# Designing a minibinder against a cyclophilin-like domain

The target is a cyclophilin TM1367-like domain-containing protein from Nitrososphaerota, and the sequence used here may be one domain of it.

Target sequence: MAGSVSRTRLLLELKGKGICECEFARHMAPLTVGTLLRTVPIEGRAHRYEDQFIYFETGITIGTEKRKTDFKRGDMTFMIASGSICIFVKDISTSTNMNPIGKVITNLELIENSTSGDVLLLRKS

The site combines strand residues, including His47, Tyr49, Tyr55 and Glu57, with a short helix from Ile80 to Ser82 and a polar loop from Thr94 to Asn97.

Starting binder, 63 residues: QVDLRKLSKRERFIYLFEHKFGMSPSEAERFARHLLKNRGRTIRRLMRRYGLDPNDDDDDDDQ

This is the structural model for those sequences.
Amino acid sequence: MAGSVSRTRLLLELKGKGICECEFARHMAPLTVGTLLRTVPIEGRAHRYEDQFIYFETGITIGTEKRKTDFKRGDMTFMIASGSICIFVKDISTSTNMNPIGKVITNLELIENSTSGDVLLLRKS
Amino acid sequence: QVDLRKLSKRERFIYLFEHKFGMSPSEAERFARHLLKNRGRTIRRLMRRYGLDPNDDDDDDDQ
Repeated sequence: MAGSVSRTRLLLELKGKGICECEFARHMAPLTVGTLLRTVPIEGRAHRYEDQFIYFETGITIGTEKRKTDFKRGDMTFMIASGSICIFVKDISTSTNMNPIGKVITNLELIENSTSGDVLLLRKS
Repeated sequence: QVDLRKLSKRERFIYLFEHKFGMSPSEAERFARHLLKNRGRTIRRLMRRYGLDPNDDDDDDDQ
């Protein structure tokens, strides 16, 4: 029965700078979200792709599960091509193959203002 | 239909993103350019995983 495991709150920490609250929704991409939840804590260097999203690599390989092309500012996805968690910083339509996984709940501006060399850490609270 | 060994590194990634990951041609090119410019470790990992190694098809074992 879809929806029995609804949502999991996690912390997305920009190390040395602050913490965002975020939420993963298993029903959006059950295999992807399940794998990520079993793998936390996940740490990686922040990278900016144009004006679209901030991302960090996870070292995890997961295939297309539930492709989506339209995203809102604050949405979180798993980008299959690079095995990365992405955090969108604007509303955008993209053909890039992404499994939707959740969204940032609080303090998104911290991520939006991240710079090269920053380290993101996804962890349980 | 396309011999990846005859493509440049950039062209191999554009092909991969377009045909394996379903990106539009322009997005595949932009993302490939981004990775090649900024993300050497990611590039090497993807080359290994998807058989995009720049080595030729010689008989020797370079892996």

No binder here has been made or tested, and all structures and binding effects are computed. Each round edits the baseline, the best binder so far, and is compared with it.

## The contacts of helices 1 and 2

Round 1 changes the binder's Phe21 to Arg, His34 to Asn and Arg49 to Ser, and predicted affinity decreases. In the baseline, Phe21 of helix 1 rests against the target's Ile80 and Ala81. His34 of helix 2 lies against the target's Tyr49 and Tyr55, hydrogen bonding to the latter, while Arg49 of helix 3 touches target Thr61. The variant cannot be placed reliably, so its contacts are unknown, but removing two rings may cost useful packing.

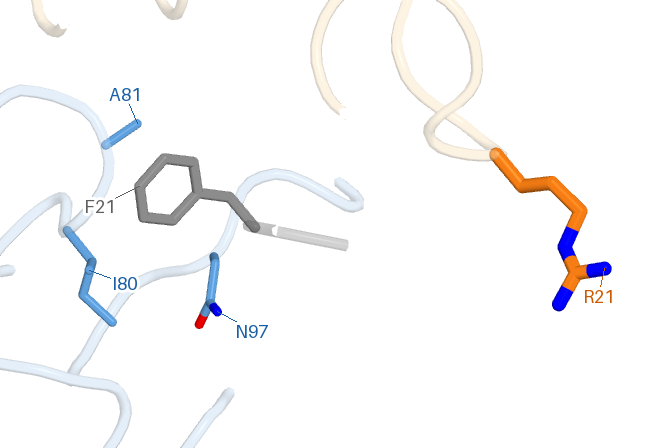
Phe21 to Arg, laid onto the baseline's pose near target Ile80, Ala81 and Asn97, with the old side chain gray, the new one orange and target residues blue. Dashes in these pictures mark polar contacts in a single prediction; some don't hold up in repeat predictions, and the text doesn't count them.

In round 2, Ser24 to Ala, Arg30 to Met and Arg49 to Tyr make the modelled interaction weaker. Ser24, in the loop before helix 2, bonds to target Ser95 through its backbone, and Arg30 forms a salt bridge with target Glu50. No dependable pose emerges. Neutral methionine cannot keep that bridge, which is one possible cause.

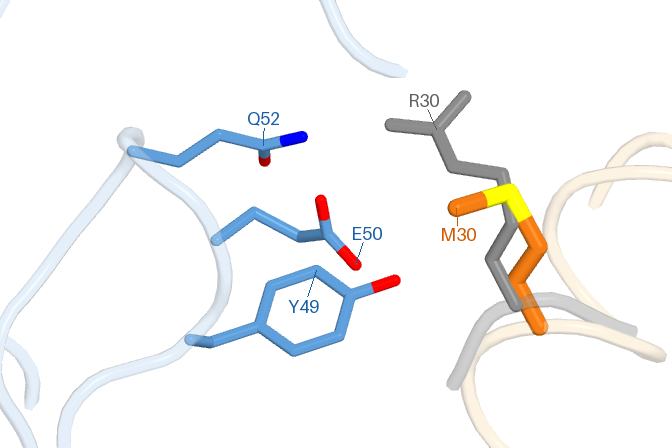
Arg30 to Met, with target Tyr49, Glu50 and Gln52.

Round 3 tries Phe21 to Gln, Ser24 to Gln and His34 to Leu, and the binder is less likely to bind, by the model. Its position is again uncertain. Glutamine offers a polar amide to the target's nonpolar Ile80 and Ala81, and leucine cannot hydrogen bond to target Tyr55; either may contribute.

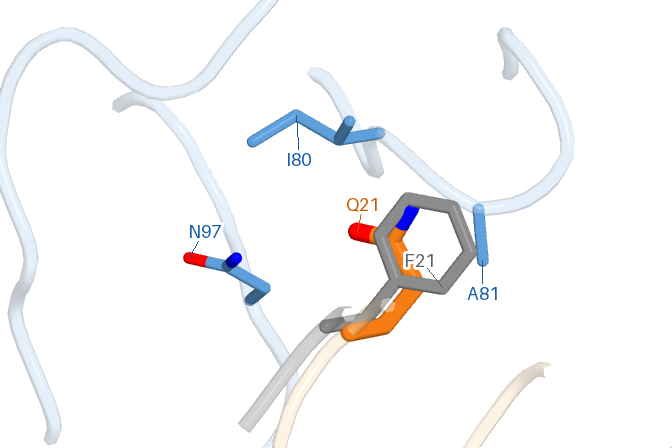
Phe21 to Gln, with target Ile80, Ala81 and Asn97.

With Glu27 to Arg and His34 to Phe in round 4, predicted affinity decreases. Glu27 of helix 2 accepts hydrogen bonds from the target's loop at Thr94, Ser95 and Thr96. Arginine is a donor of opposite charge, and phenylalanine lacks histidine's ring nitrogens. Both could disrupt hydrogen bonding, though the model settles on no pose to check.

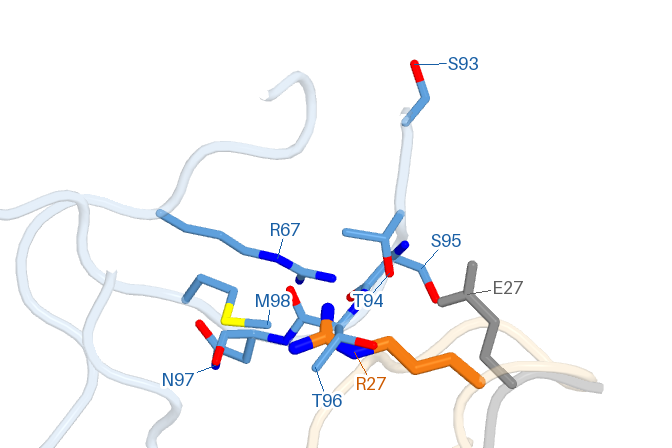
Glu27 to Arg, laid onto the baseline's pose near target Arg67 and Ser93 through Met98.

Round 5 makes a single edit, Phe21 to Tyr, and the modelled interaction gets weaker. Only a hydroxyl is added to the ring beside target Ile80 and Ala81, yet the binder's placement becomes uncertain. The contacts do not explain why.

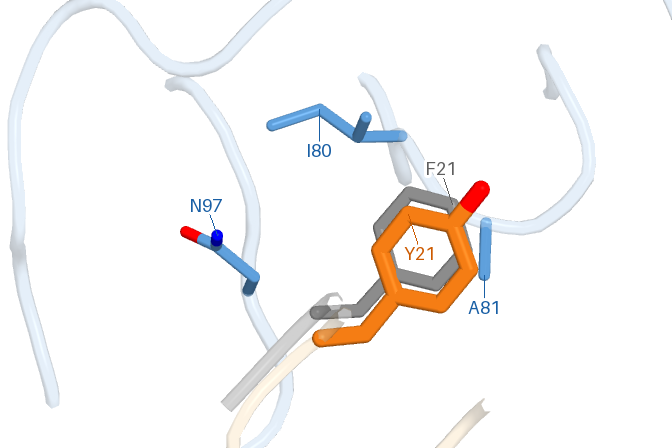
Phe21 to Tyr, with target Ile80, Ala81 and Asn97.

Round 6 combines Arg30 to Lys, His34 to Tyr and Leu35 to Val, giving lower predicted affinity. Leu35 only grazes target Tyr55 in the baseline. Lysine keeps the charge facing target Glu50 but has shorter reach, and tyrosine is bulkier than histidine. Geometry may therefore matter, although the variant has no trustworthy pose.

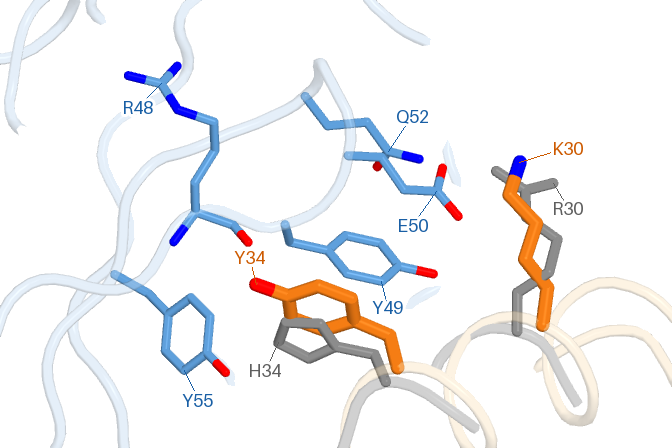
His34 to Tyr and Arg30 to Lys, laid onto the baseline's pose near target Arg48, Tyr49, Glu50, Gln52 and Tyr55.

## The turn into helix 3

Round 7 brings together Phe21 to Tyr, Lys37 to Glu and Gly40 to Gln, and the modelled interaction gets stronger. Tyr21 touches target Ile80 and Ala81 as phenylalanine did, and position 37 has no lasting contact before or after. In the loop before helix 3, Gln40 lies against target His47 and hydrogen bonds to it, where glycine made no stable contact.

Elsewhere, binder Glu27 gains a hydrogen bond to target Thr96, and binder Phe31 and Thr42 meet target Ser82. Target Glu57 loses its salt bridge with binder Arg39 and its packing with Thr42. Since Tyr21 alone lowered predicted affinity, the gain seems to need its companions, most plausibly Gln40. All three edits enter the baseline.

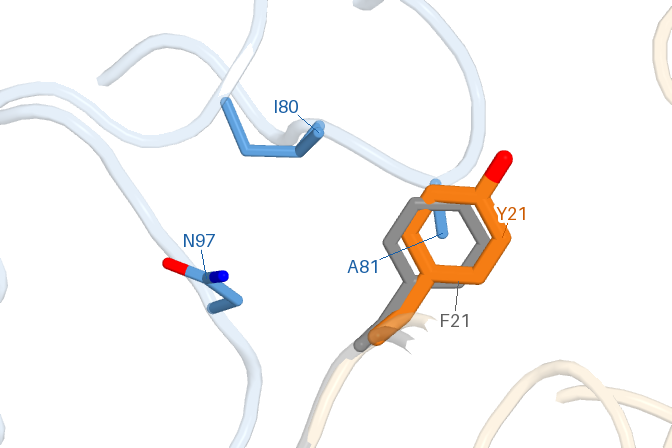
Phe21 to Tyr, with target Ile80, Ala81 and Asn97.

In round 8, Phe13 to Leu and Thr42 to Ser increase predicted affinity greatly. Position 13, in helix 1, makes no persistent target contact in either form. Ser42 of helix 3 keeps threonine's hydrogen bonding to target Glu57 and its contact with target Ser82, but loses the bond to that serine's backbone. Binder Gln40 now also leans on Glu57, and binder Arg49 hydrogen bonds to target Thr61. Dropping a methyl group may ease the fit, or Leu13 may act through the binder's fold. Both edits are kept, their effects unseparated.

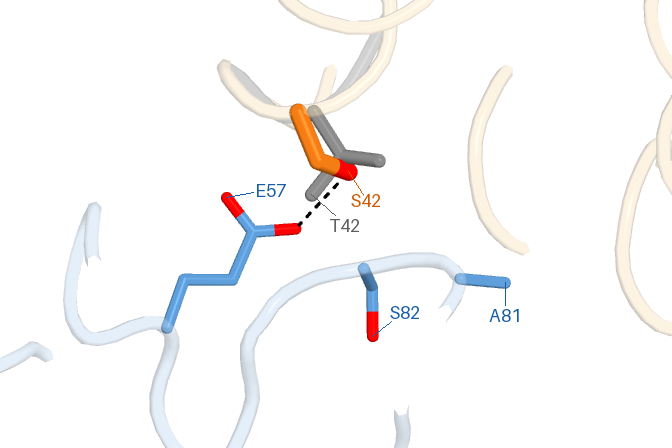
Thr42 to Ser, with target Glu57, Ala81 and Ser82.

Round 9 changes Arg41 to Pro, and the binder is more likely to bind, by the model. Arg41 made a backbone hydrogen bond to target Glu57, which proline only brushes, so the contacts do not account for the gain. Proline restricts the backbone and often suits the start of a helix, so it may steady this turn. It joins the baseline.

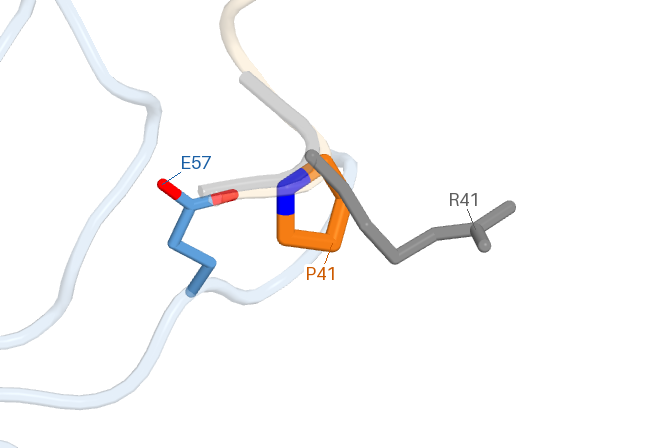
Arg41 to Pro, with target Glu57.

Gly22 to Trp and Gln40 to Tyr, in round 10, make the modelled interaction much weaker. The backbone of Gly22, just after helix 1, bonds to target Arg67, and Gln40 now fits against target His47, Tyr55 and Glu57. The variant cannot be positioned with confidence. Large rings may crowd either spot, and tryptophan disfavors some backbone shapes open to glycine.

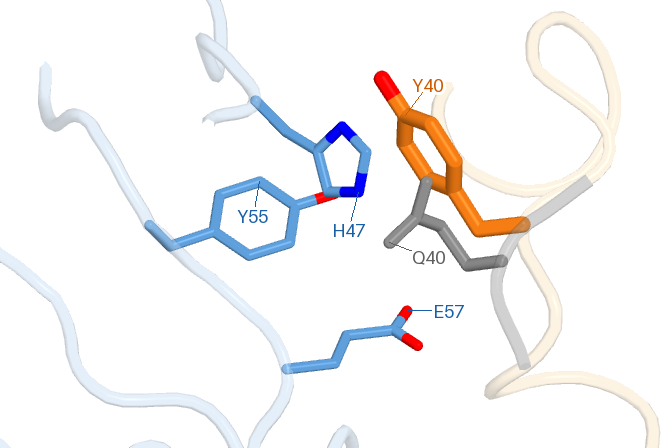
Gln40 to Tyr, with target His47, Tyr55 and Glu57.

## The nonpolar patch and the acidic and polar sites around it

Round 11 changes Phe17 to Asn and Ser24 to Gly, and predicted affinity falls sharply. Phe17 of helix 1 lies against target Ala81, while Ser24 makes its backbone bond to target Ser95. No reliable pose remains. Asparagine removes nonpolar surface, and glycine may loosen the loop.

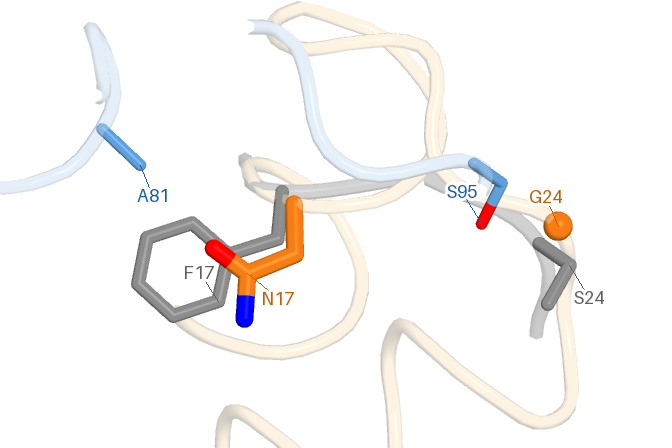
Ser24 to Gly and Phe17 to Asn, with target Ala81 and Ser95.

With Glu27 to Met and Arg45 to Lys in round 12, the modelled interaction gets weaker. Met27 touches target Ser95 and Thr96 but makes none of glutamate's hydrogen bonds to that loop. In helix 3, Lys45 bonds to the backbone of target Gly59 and loses arginine's salt bridge with target Glu57. The new contacts apparently fail to repay these polar losses.

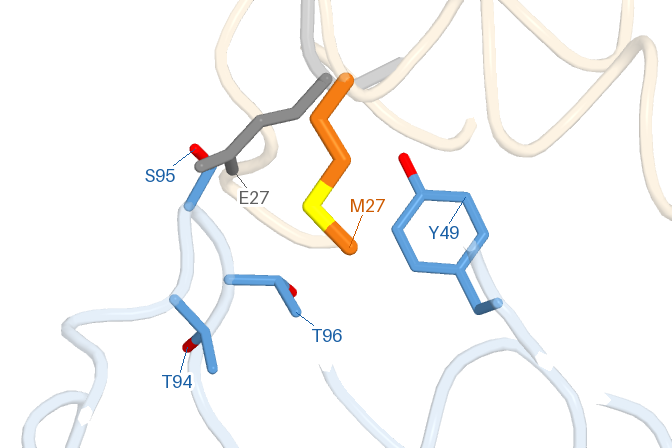
Glu27 to Met, with target Tyr49, Thr94, Ser95 and Thr96.

Round 13 tries Arg30 to Lys, Phe31 to Tyr and Leu46 to Ala, and the binder is far less likely to bind, by the model. Phe31 of helix 2 nestles among target Tyr49, Met79 and Ser82, with a backbone bond to Tyr49; Leu46 skims target Ala81. The new pose is uncertain. A hydroxyl might crowd Phe31's niche, lysine might loosen the bridge to target Glu50, or alanine might leave a cavity.

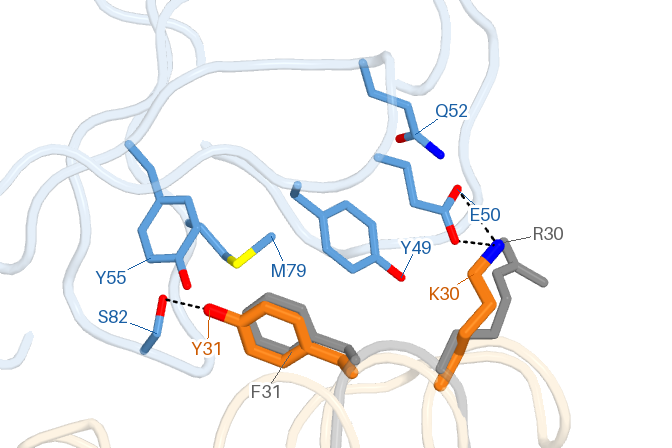
Phe31 to Tyr and Arg30 to Lys, with target Tyr49, Glu50, Gln52, Tyr55, Met79 and Ser82.

Phe17 to Ala stands alone in round 14, and predicted affinity decreases steeply. Without the ring that met target Ala81, the model finds no convincing placement. Alanine is also nonpolar, so this result and round 11 suggest that bulk matters here, whether for the interface or for the binder's own core.

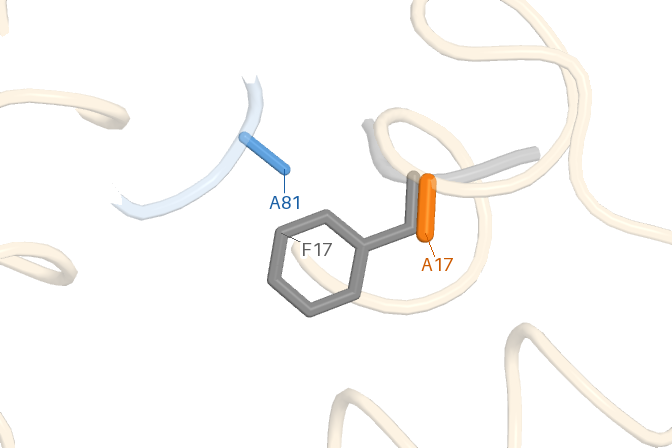
Phe17 to Ala, with target Ala81.

In round 15, Tyr21 to Arg and Arg30 to Asn leave the modelled interaction far weaker. The pose is unresolved, but the edits put a charge where a ring covered target Ile80 and Ala81, and remove the charge paired with target Glu50. Either could be costly.

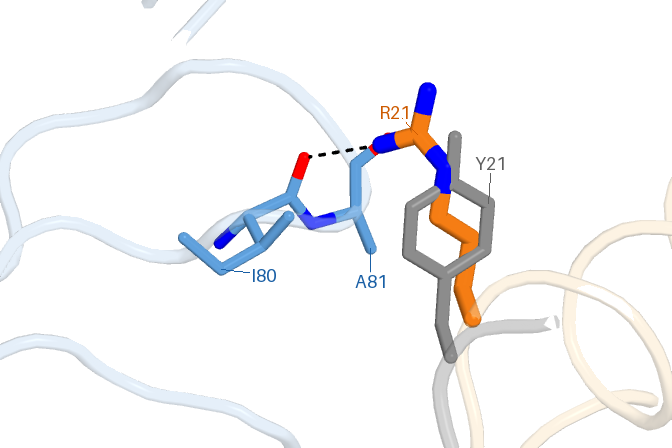
Tyr21 to Arg, with target Ile80 and Ala81.

Round 16 makes Tyr21 to Phe, Arg49 to Leu and Asp59 to Val, and predicted affinity is about the same. Phe21 preserves the contact with target Ile80 and Ala81. Leu49 gives up only a faint touch on target Thr61, and binder position 59 has no regular contact either way. Both rings appear workable at position 21 in this setting. The baseline stays.

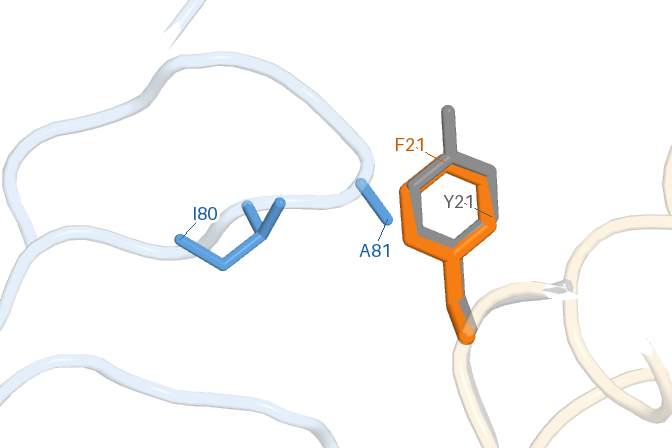
Tyr21 to Phe, with target Ile80 and Ala81.

## The binding surface as a whole

The best design is that of round 9, carrying Phe13 to Leu, Phe21 to Tyr, Lys37 to Glu, Gly40 to Gln, Arg41 to Pro and Thr42 to Ser. Its predicted affinity is far above the start's, and its interface is modelled with confidence.

Final binder: QVDLRKLSKRERLIYLFEHKYGMSPSEAERFARHLLENRQPSIRRLMRRYGLDPNDDDDDDDQ

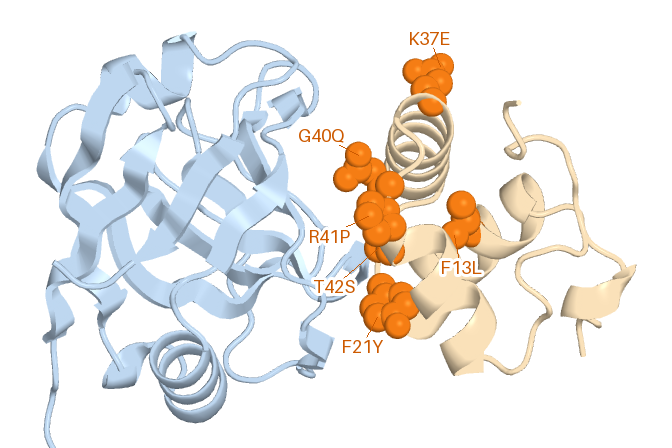
The final complex, with the target pale blue, the binder pale orange and side chains that differ from the start as orange spheres.

The predictions favor aromatic side chains over the target's Ile80 and Ala81: phenylalanine at binder position 17, and phenylalanine or, depending on the other edits, tyrosine at 21. They also favor keeping binder Phe31 against target Tyr49 and Met79, and binder His34 against target Tyr49 and Tyr55.

Around these rings, the favored binder supplies Glu27 as an acceptor for the target's Thr94 to Thr96 loop, Arg30 for target Glu50 and Arg45 for target Glu57. Its Gly22 and Ser24 provide backbone bonds, and the turn toward target His47 and Glu57 does best with Gln40, Pro41 and Ser42.

The predictions argue against shrinking Phe17, placing a charge or amide at 21, adding large rings at 22 and 40, or stripping away the polar partners, even by swapping arginine for lysine. Most of these preferences rest on combined edits; the benefit of Pro41 and the cost of losing Phe17 are the most clearly isolated.